# Substitutions in a nanobody against a Myroides HPt domain

The target is an HPt domain-containing protein from Myroides.

Target sequence: MALHYDLGPILQTYNDDQALVNAGLIVFVEESKDLVKKIKIGINEKNYDDVAESMNILMPSLEFLGMEQAIEEASLIEEWAKEKGKTKAVKETFKIFKERVKRARKEIQKDFSL

Starting nanobody, numbered sequentially along the chain: QVQLVESGGGLVQAGGSLRLSCAASGFTFSVLFMGWYRQAPGKQRELVAAISPLRKTNYADFVKGRFTISRGNAKNTVYLQMNSLSVEDTAVYYCATLGRSEDEPGFYPYWGQGTQVTVSS

Computed backbone of the complex, before any changes:
């Protein structure tokens, strides 16, 4: 089974905060789809501020989940928005990012019965 | 320095209302997941309510309709409006977040010091 997230640092350091960790997992599962959808629309419409705002909201969840490759992809999309790039320049990076977030969401739903 | 400070607790008669506040500093508040938890003597800490950056809310089953969580991003504050209080709601109430401090890399749980809510019959 491929692991698309890593809670090891959080659980090792703050084990007695299990209830708060579980709440964070639920938030990611419920919100990540909506945030990725907003980023997609923002890319297609060249609404760079919407892309940056939505990613700024999503990034803490990526960091909480130890999703290093998704963080790298998110950073590239943020830089694209800062530079006001062309949609073509970010399309492949966004596709990979979207799929990675989806796989993490589904794996978390399975692992935690969400 | 990161800090979560609860206020608004106190003594209230059954059926009454209280509004709790939690001021957050040292965070980028608009991206925080915020939650209220409570702990009665001899019991485990339990979730009461949570609110996401997109203002999605979650409530424990025991809350159903009596409490409302909200956030004021301009004031870096999360609120818990508690109505129809009963003796079973007596506990220390804590606010908490999963967040990133300006002082450390990574994403960690942070807790306030708590505020006492006491409901008398």
């Amino acid at each position: 089974m491929a692991l698309h997230y890593d809670l090891g640092p959080i659980l090792q350091t703050y084990n007695d905060d299990q209830a708060l960790v579980n709440a964070g997992l639920i938030v990611f599962v419920e919100e990540s789809k909506d945030l990725v959808k907003k980023i997609k629309i923002g890319i297609n419409e060249k609404n760079y501020d919407d892309v940056a705002e939505s990613m700024n909201i999503l990034m803490p969840s990526l960091e909480f989940l130890g999703m290093e490759q998704a963080i790298e992809e998110a950073s590239l999309i943020e830089e694209w928005a800062k530079e006001k790039g062309k949609t073509k320049a970010v399309k492949e990076t966004f596709k990979i990012f979207k799929e990675r977030v989806k796989r993490a969401r589904k794996e978390i739903q399975k692992d935690f019965s969400l | 320095q990161v800090q979560l400070v609860e206020s608004g607790g106190g003594l209230v008669q059954a059926g009454g209302s209280l509004r709790l506040s939690c001021a957050a500093s040292g965070f980028t508040f608009s991206v925080l997941f915020m939650g209220w938890y409570r702990q009665a003597p001899g019991k485990q800490r339990e979730l009461v309510a949570a609110i996401s950056p997109l203002r999605k809310t979650n409530y424990a089953d025991f809350v159903k309709g009596r409490f409302t969580i909200s956030r004021g991003n301009a004031k870096n504050t999360v609120y818990l409006q508690m109505n129809s209080l009963s003796v079973e709601d007596t506990a220390v109430y804590y606010c908490a977040t999963l967040g990133r401090s300006e002082d450390e890399p990574g994403f960690y749980p942070y807790w306030g010091q708590g505020t006492q809510v006491t409901v008398s019959s």

All structures and binding changes here were computed by a model that scores predicted interfaces, and none was measured.

## Aromatic residues in CDR1 and CDR3

The first mutant, F33D in CDR1, scored below the starting design. The phenylalanine had rested against target L20, A23 and V27, and with aspartate the nanobody could not be placed reliably. A short, charged side chain is probably a poor partner for that hydrophobic patch.

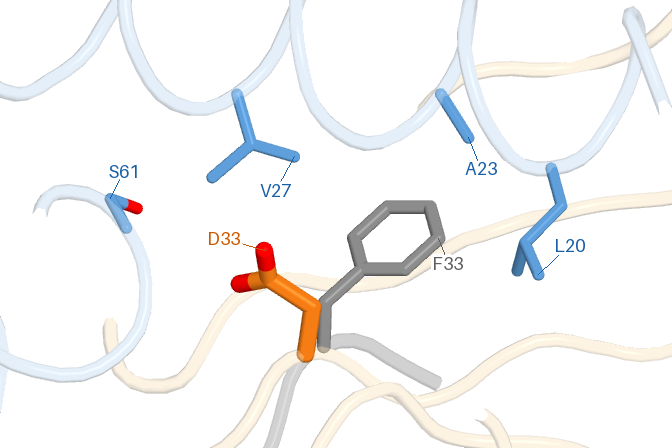
F33D near target L20, A23, V27 and S61, with the old side chain in gray, the new one in orange and target residues in blue. Dashes in these pictures mark polar contacts in a single prediction; some don't hold up in repeat predictions, and the text doesn't count them.

F107T in CDR3 had lower predicted affinity than the start. The ring had covered target P60, E63 and F64, and the mutant gave no dependable binding pose. Threonine's hydroxyl may be costly to bury against proline and phenylalanine.

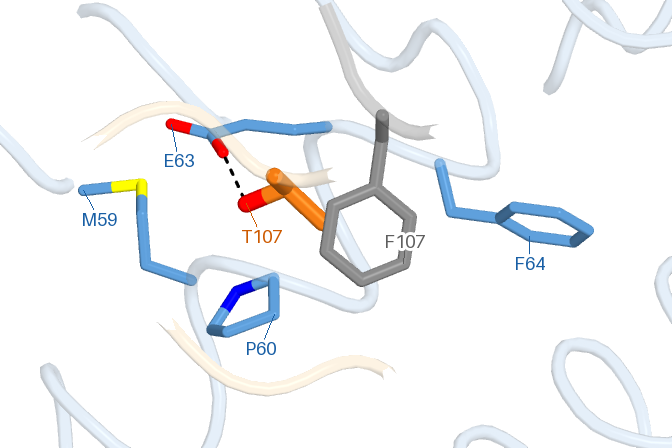
F107T beside target M59, P60, E63 and F64.

Next door, Y108V also scored below the start, which remained the running best. The tyrosine had touched target Y14. Losing that aromatic contact may have mattered, but the mutant's pose was too uncertain to tell.

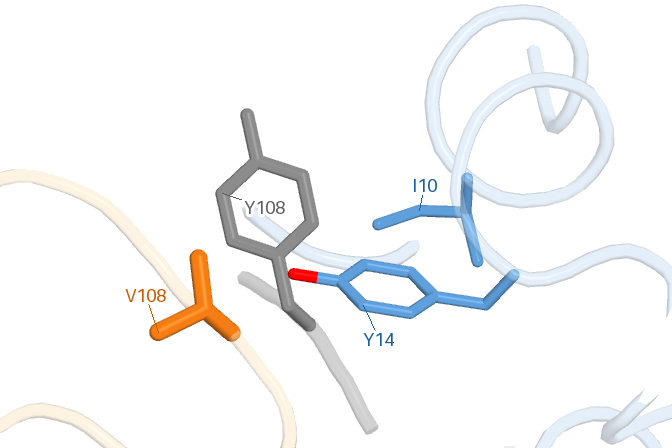
Y108V with target I10 and Y14.

With F29Y in CDR1, predicted affinity was higher, and this mutant became the running best. Phenylalanine had made no consistent contact, whereas tyrosine lay against target N56, M59 and P60. Its hydroxyl may suit this partly polar surface. The loop's other contacts shifted too: binder V31 left the target, S30 gained a hydrogen bond to target N56, and L32 met target G24 and P60.

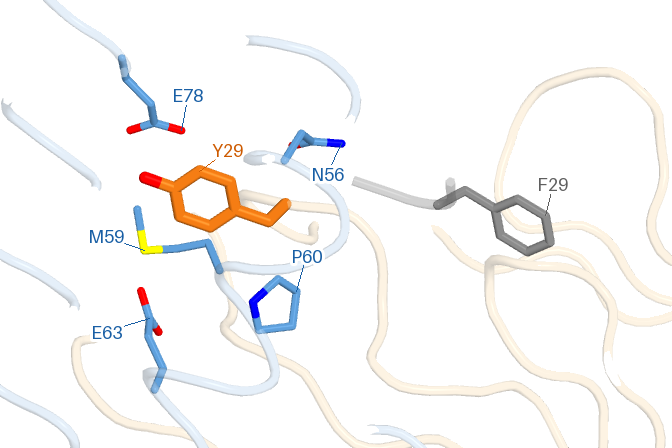
F29Y near target N56, M59 and P60, with the old binder laid onto the new pose.

Y108H in CDR3 scored about level with the running best and was not kept. In this background the tyrosine had no stable contact, while histidine touched target Y14 and hydrogen-bonded to it. Binder R100 lost its packing against target E63, which may have offset the new bond.

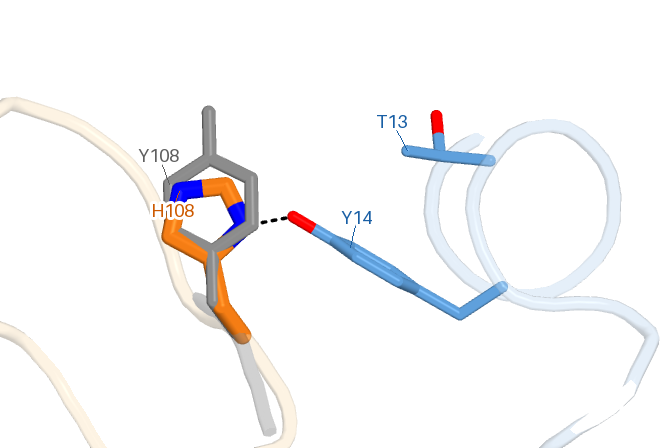
Y108H with target T13 and Y14.

Y29I/R100Y/Y108R, spanning CDR1 and CDR3, scored far below the running best. It removed both the ring lying on target N56, M59 and P60 and the arginine that formed a salt bridge with target E63. No reliable pose emerged, and the loss cannot be assigned to any one substitution.

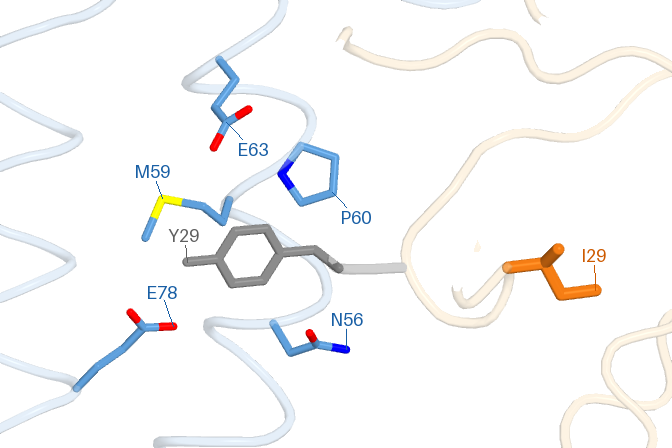
Y29I near target N56, M59 and P60, with the mutant laid onto the earlier design's pose.

## CDR2 beside target E31 and L35

L54R in CDR2 lowered predicted affinity. Leucine had sat against target E31 and L35. Arginine kept both contacts, reached target I57 and formed a salt bridge with D34, but it also came close to the target's positively charged K38. That repulsion, along with binder W111 losing contact with target L20, may have outweighed the salt bridge.

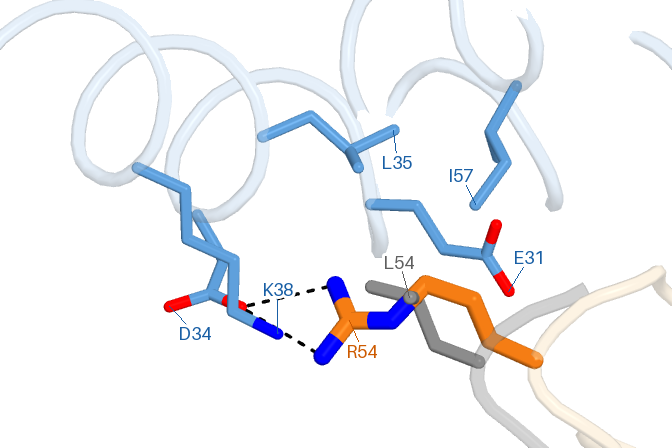
L54R among target E31, D34, L35, K38 and I57.

Predicted affinity was far lower for L54R/F107R/Y108F than for the running best. R54 again paired with target D34, and F108 reached target I10, Y14 and F64, but R107 held none of the old ring's contacts. Binder L32, Y37 and P53 also lost packing. The drop exceeded that of L54R alone, which suggests the CDR3 pair added a cost without showing which member was responsible.

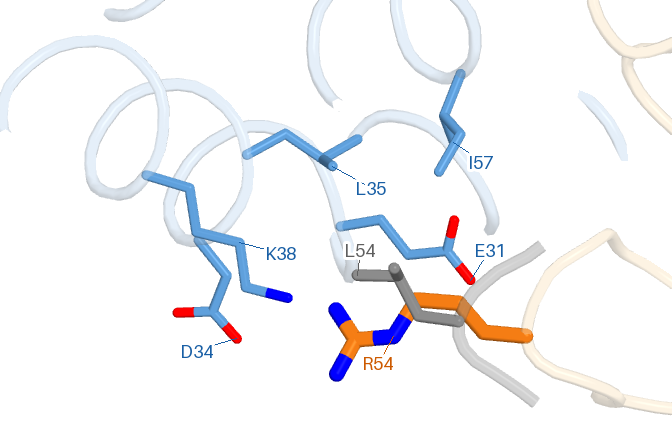
L54R in the triple mutant, with target E31, D34, L35, K38 and I57.

## CDR1 between the target's helices

L32M in CDR1 scored above the running best and was carried forward. Methionine touched the same target residues as leucine: G24, V27, P60, S61 and F64. The contacts therefore do not explain the gain, though a flexible, unbranched side chain may fit this space more comfortably.

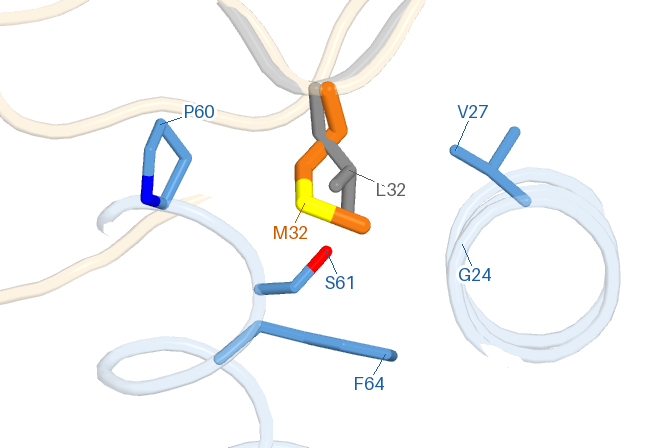
L32M among target G24, V27, P60, S61 and F64.

The CDR1 mutant Y29F/S30T/M32R fell far below the new running best in predicted affinity. It reversed F29Y, altered the serine bonded to target N56 and put a charge in methionine's largely nonpolar site. Burying arginine is a plausible problem, but with three substitutions and no trustworthy pose, that remains a guess.

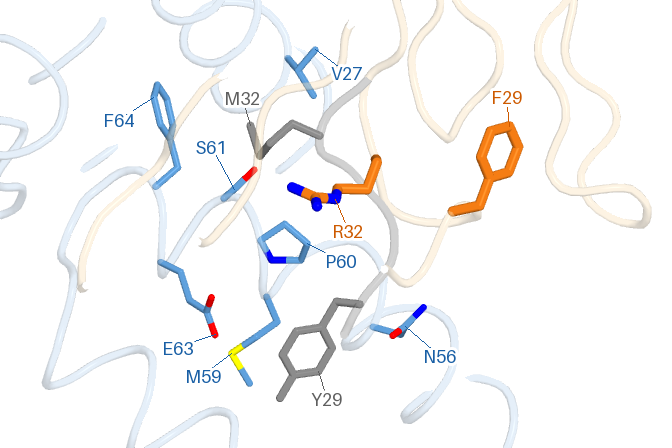
M32R and Y29F near target V27, N56, P60 and F64, with the mutant laid onto the earlier design's pose.

## CDR2 against target I57

P53H in CDR2 scored below the running best. Histidine touched target I57 just as proline had, but the backbone of neighboring binder L54 lost its hydrogen bond to target E31. Proline restricts the backbone, so it may help hold this loop in shape.

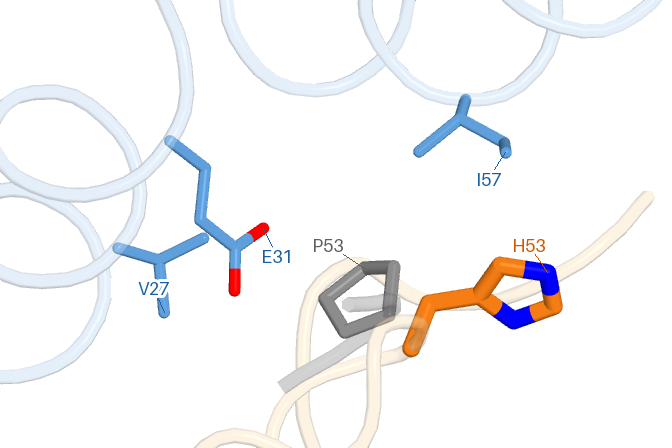
P53H with target V27, E31 and I57.

P53F likewise gave lower predicted affinity. The contact with target I57 survived, and binder Y29 and L54 even gained contacts, yet the same backbone hydrogen bond disappeared. Both mutants suggest that a compact, rigid residue suits this position better than an aromatic ring.

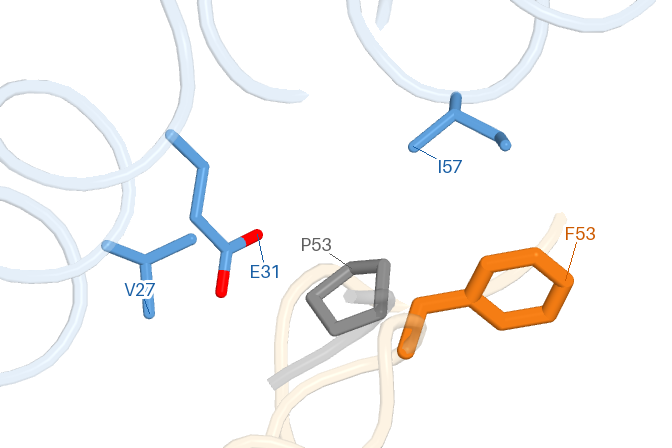
P53F with target V27, E31 and I57.

## CDR3 around target F64

F107L in CDR3 left predicted affinity essentially unchanged, so phenylalanine stayed. Leucine held on to target P60 and F64 but not E63, while binder P109 picked up target L20. Apparently this position did not require an aromatic ring.

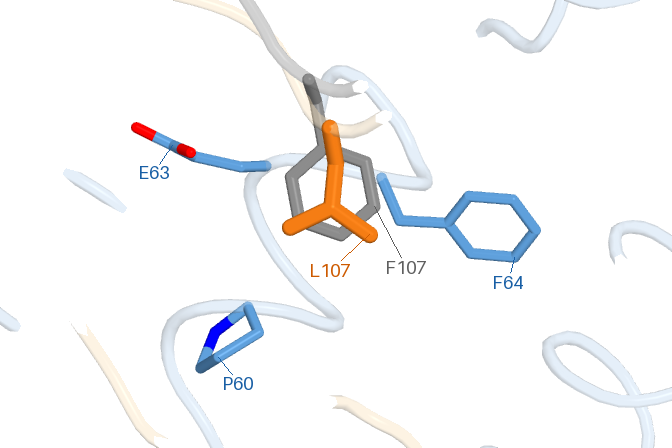
F107L beside target P60, E63 and F64.

L98F, also in CDR3, scored below the running best. Both side chains contacted target L20 and F64, but in the mutant, binder Y29 and S30 lost interactions with target N56, and M32 lost target G24. The bulkier ring may have nudged CDR1 out of place, at a cost that new contacts elsewhere did not repay.

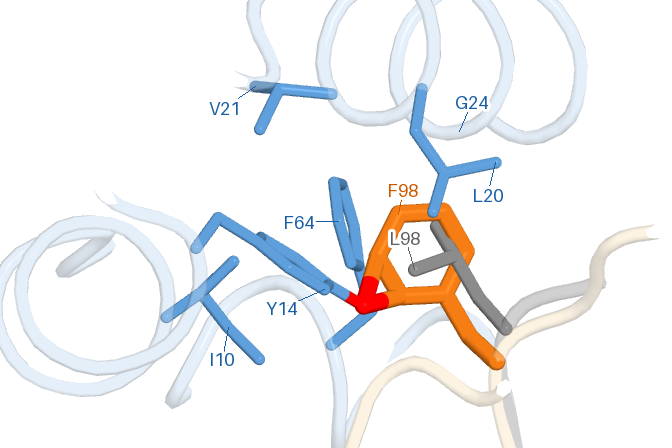
L98F near target L20, V21, G24 and F64.

Y29L/L54V/F107W changed all three loops and scored far below the running best. L29 made no lasting contact, V54 traded target L35 for I57, and W107 gained a hydrogen bond to target E63 while losing F64. Each site gave up a hydrophobic partner, so any of them could have contributed.

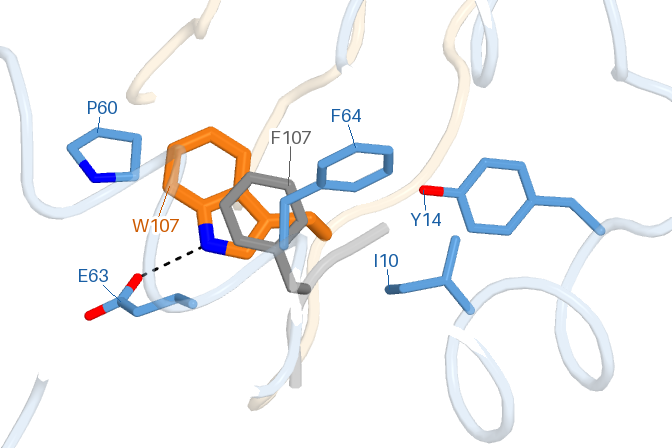
F107W with target I10, Y14, P60, E63 and F64.

## The acidic patch at target E30 and E31

S52T/K56R/S101P, with two substitutions in CDR2 and one in CDR3, raised predicted affinity and became the running best. T52 kept serine's hydrogen bond to target E31 and added packing against it. R56 lay against target E30, whereas lysine had bonded to that residue's backbone and touched E31. Position 101 had no regular contact before or after, although proline might stiffen CDR3. None of the three was tested alone, so the credit belongs to the set.

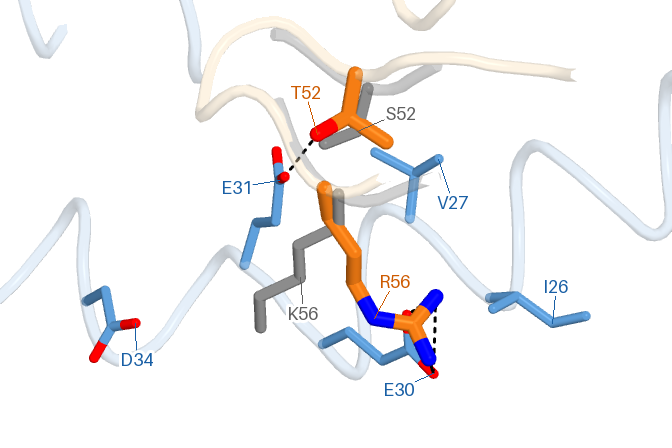
K56R and S52T near target V27, E30, E31 and D34.

Y29R/R56N/P109Q, with one substitution per loop, had far lower predicted affinity. R29 kept tyrosine's contacts and added a salt bridge to target E78, and the binder's new N56 hydrogen-bonded to target E31. However, Q109 only grazed target L20, where proline had rested on both D17 and L20, and binder F33 and Y37 lost L20 as well. The added polar bonds probably could not make up for uncovering that leucine.

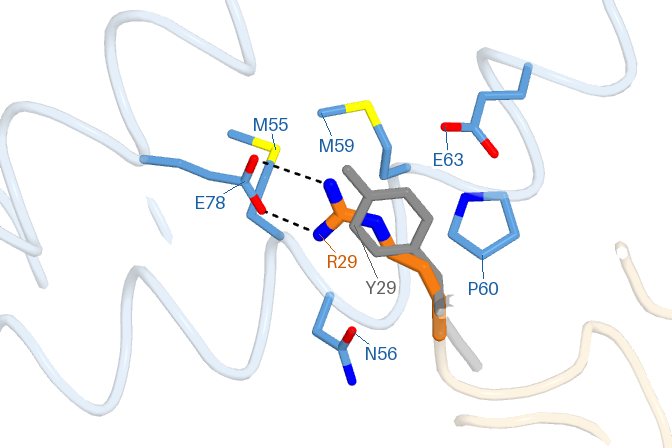
Y29R near target N56, M59, P60 and E78.

## Along the target from N56 to F64

S30L in CDR1 scored below the running best. Serine had hydrogen-bonded to target N56 and touched I57. Leucine only brushed that surface, and binder Y29 lost target N56 too. The site seems to suit a small side chain that can form a hydrogen bond.

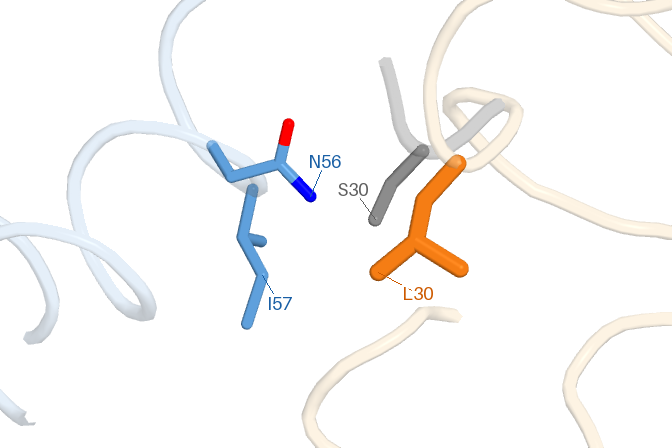
S30L with target N56 and I57.

F107V in CDR3 scored above the running best and was kept. Valine retained the contacts with target P60, E63 and F64, while binder M32 lost target V27, so contacts alone do not explain the gain. Valine resembles threonine in shape but lacks its hydroxyl. The contrast with F107T hints at a preference for a compact nonpolar group, although the two were tested in different backgrounds.

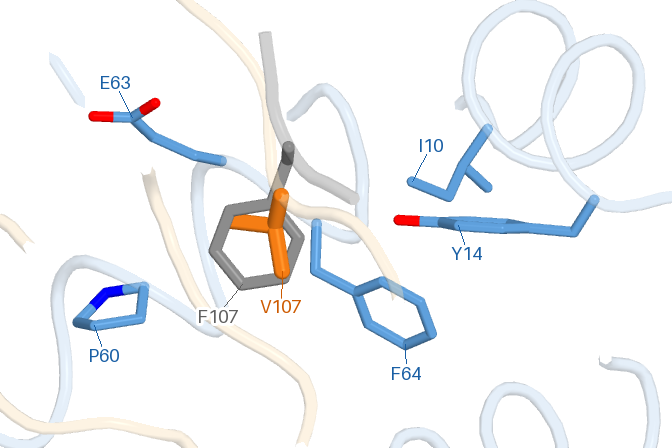
F107V with target I10, Y14, P60, E63 and F64.

## The interface as a whole

The best design overall carried F29Y/L32M/S52T/K56R/S101P/F107V, and its predicted affinity was far higher than that of the start.

Final sequence: QVQLVESGGGLVQAGGSLRLSCAASGFTYSVMFMGWYRQAPGKQRELVAAITPLRRTNYADFVKGRFTISRGNAKNTVYLQMNSLSVEDTAVYYCATLGRPEDEPGVYPYWGQGTQVTVSS

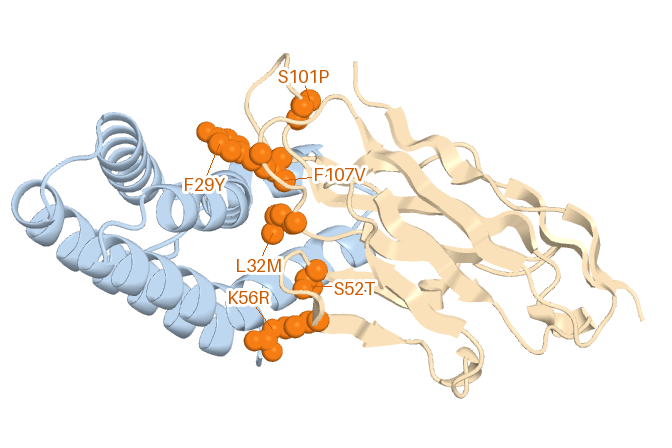
The final complex, with the target in pale blue, the binder in pale orange and side chains that differ from the start as orange spheres.

The predictions favor a nonpolar center on the binder. F33, Y37, A96, L98, P109 and W111 surround target L20, while methionine at 32 and valine at 107 cover target P60 and F64. Beside them, the preferred residues are tyrosine at 29, a small hydrogen-bonding serine at 30, proline at 53 and leucine at 54. Polar and charged groups are favored opposite the target's acids, with T52 at target E31, R56 at target E31 and D34, and R100 at target E63.

The predictions argue against an acid at 33, threonine at 107, a positive charge at 54 near target K38, and extra bulk at 30, 53 or 98. They also favor preserving hydrophobic packing over adding a salt bridge or hydrogen bond at its expense.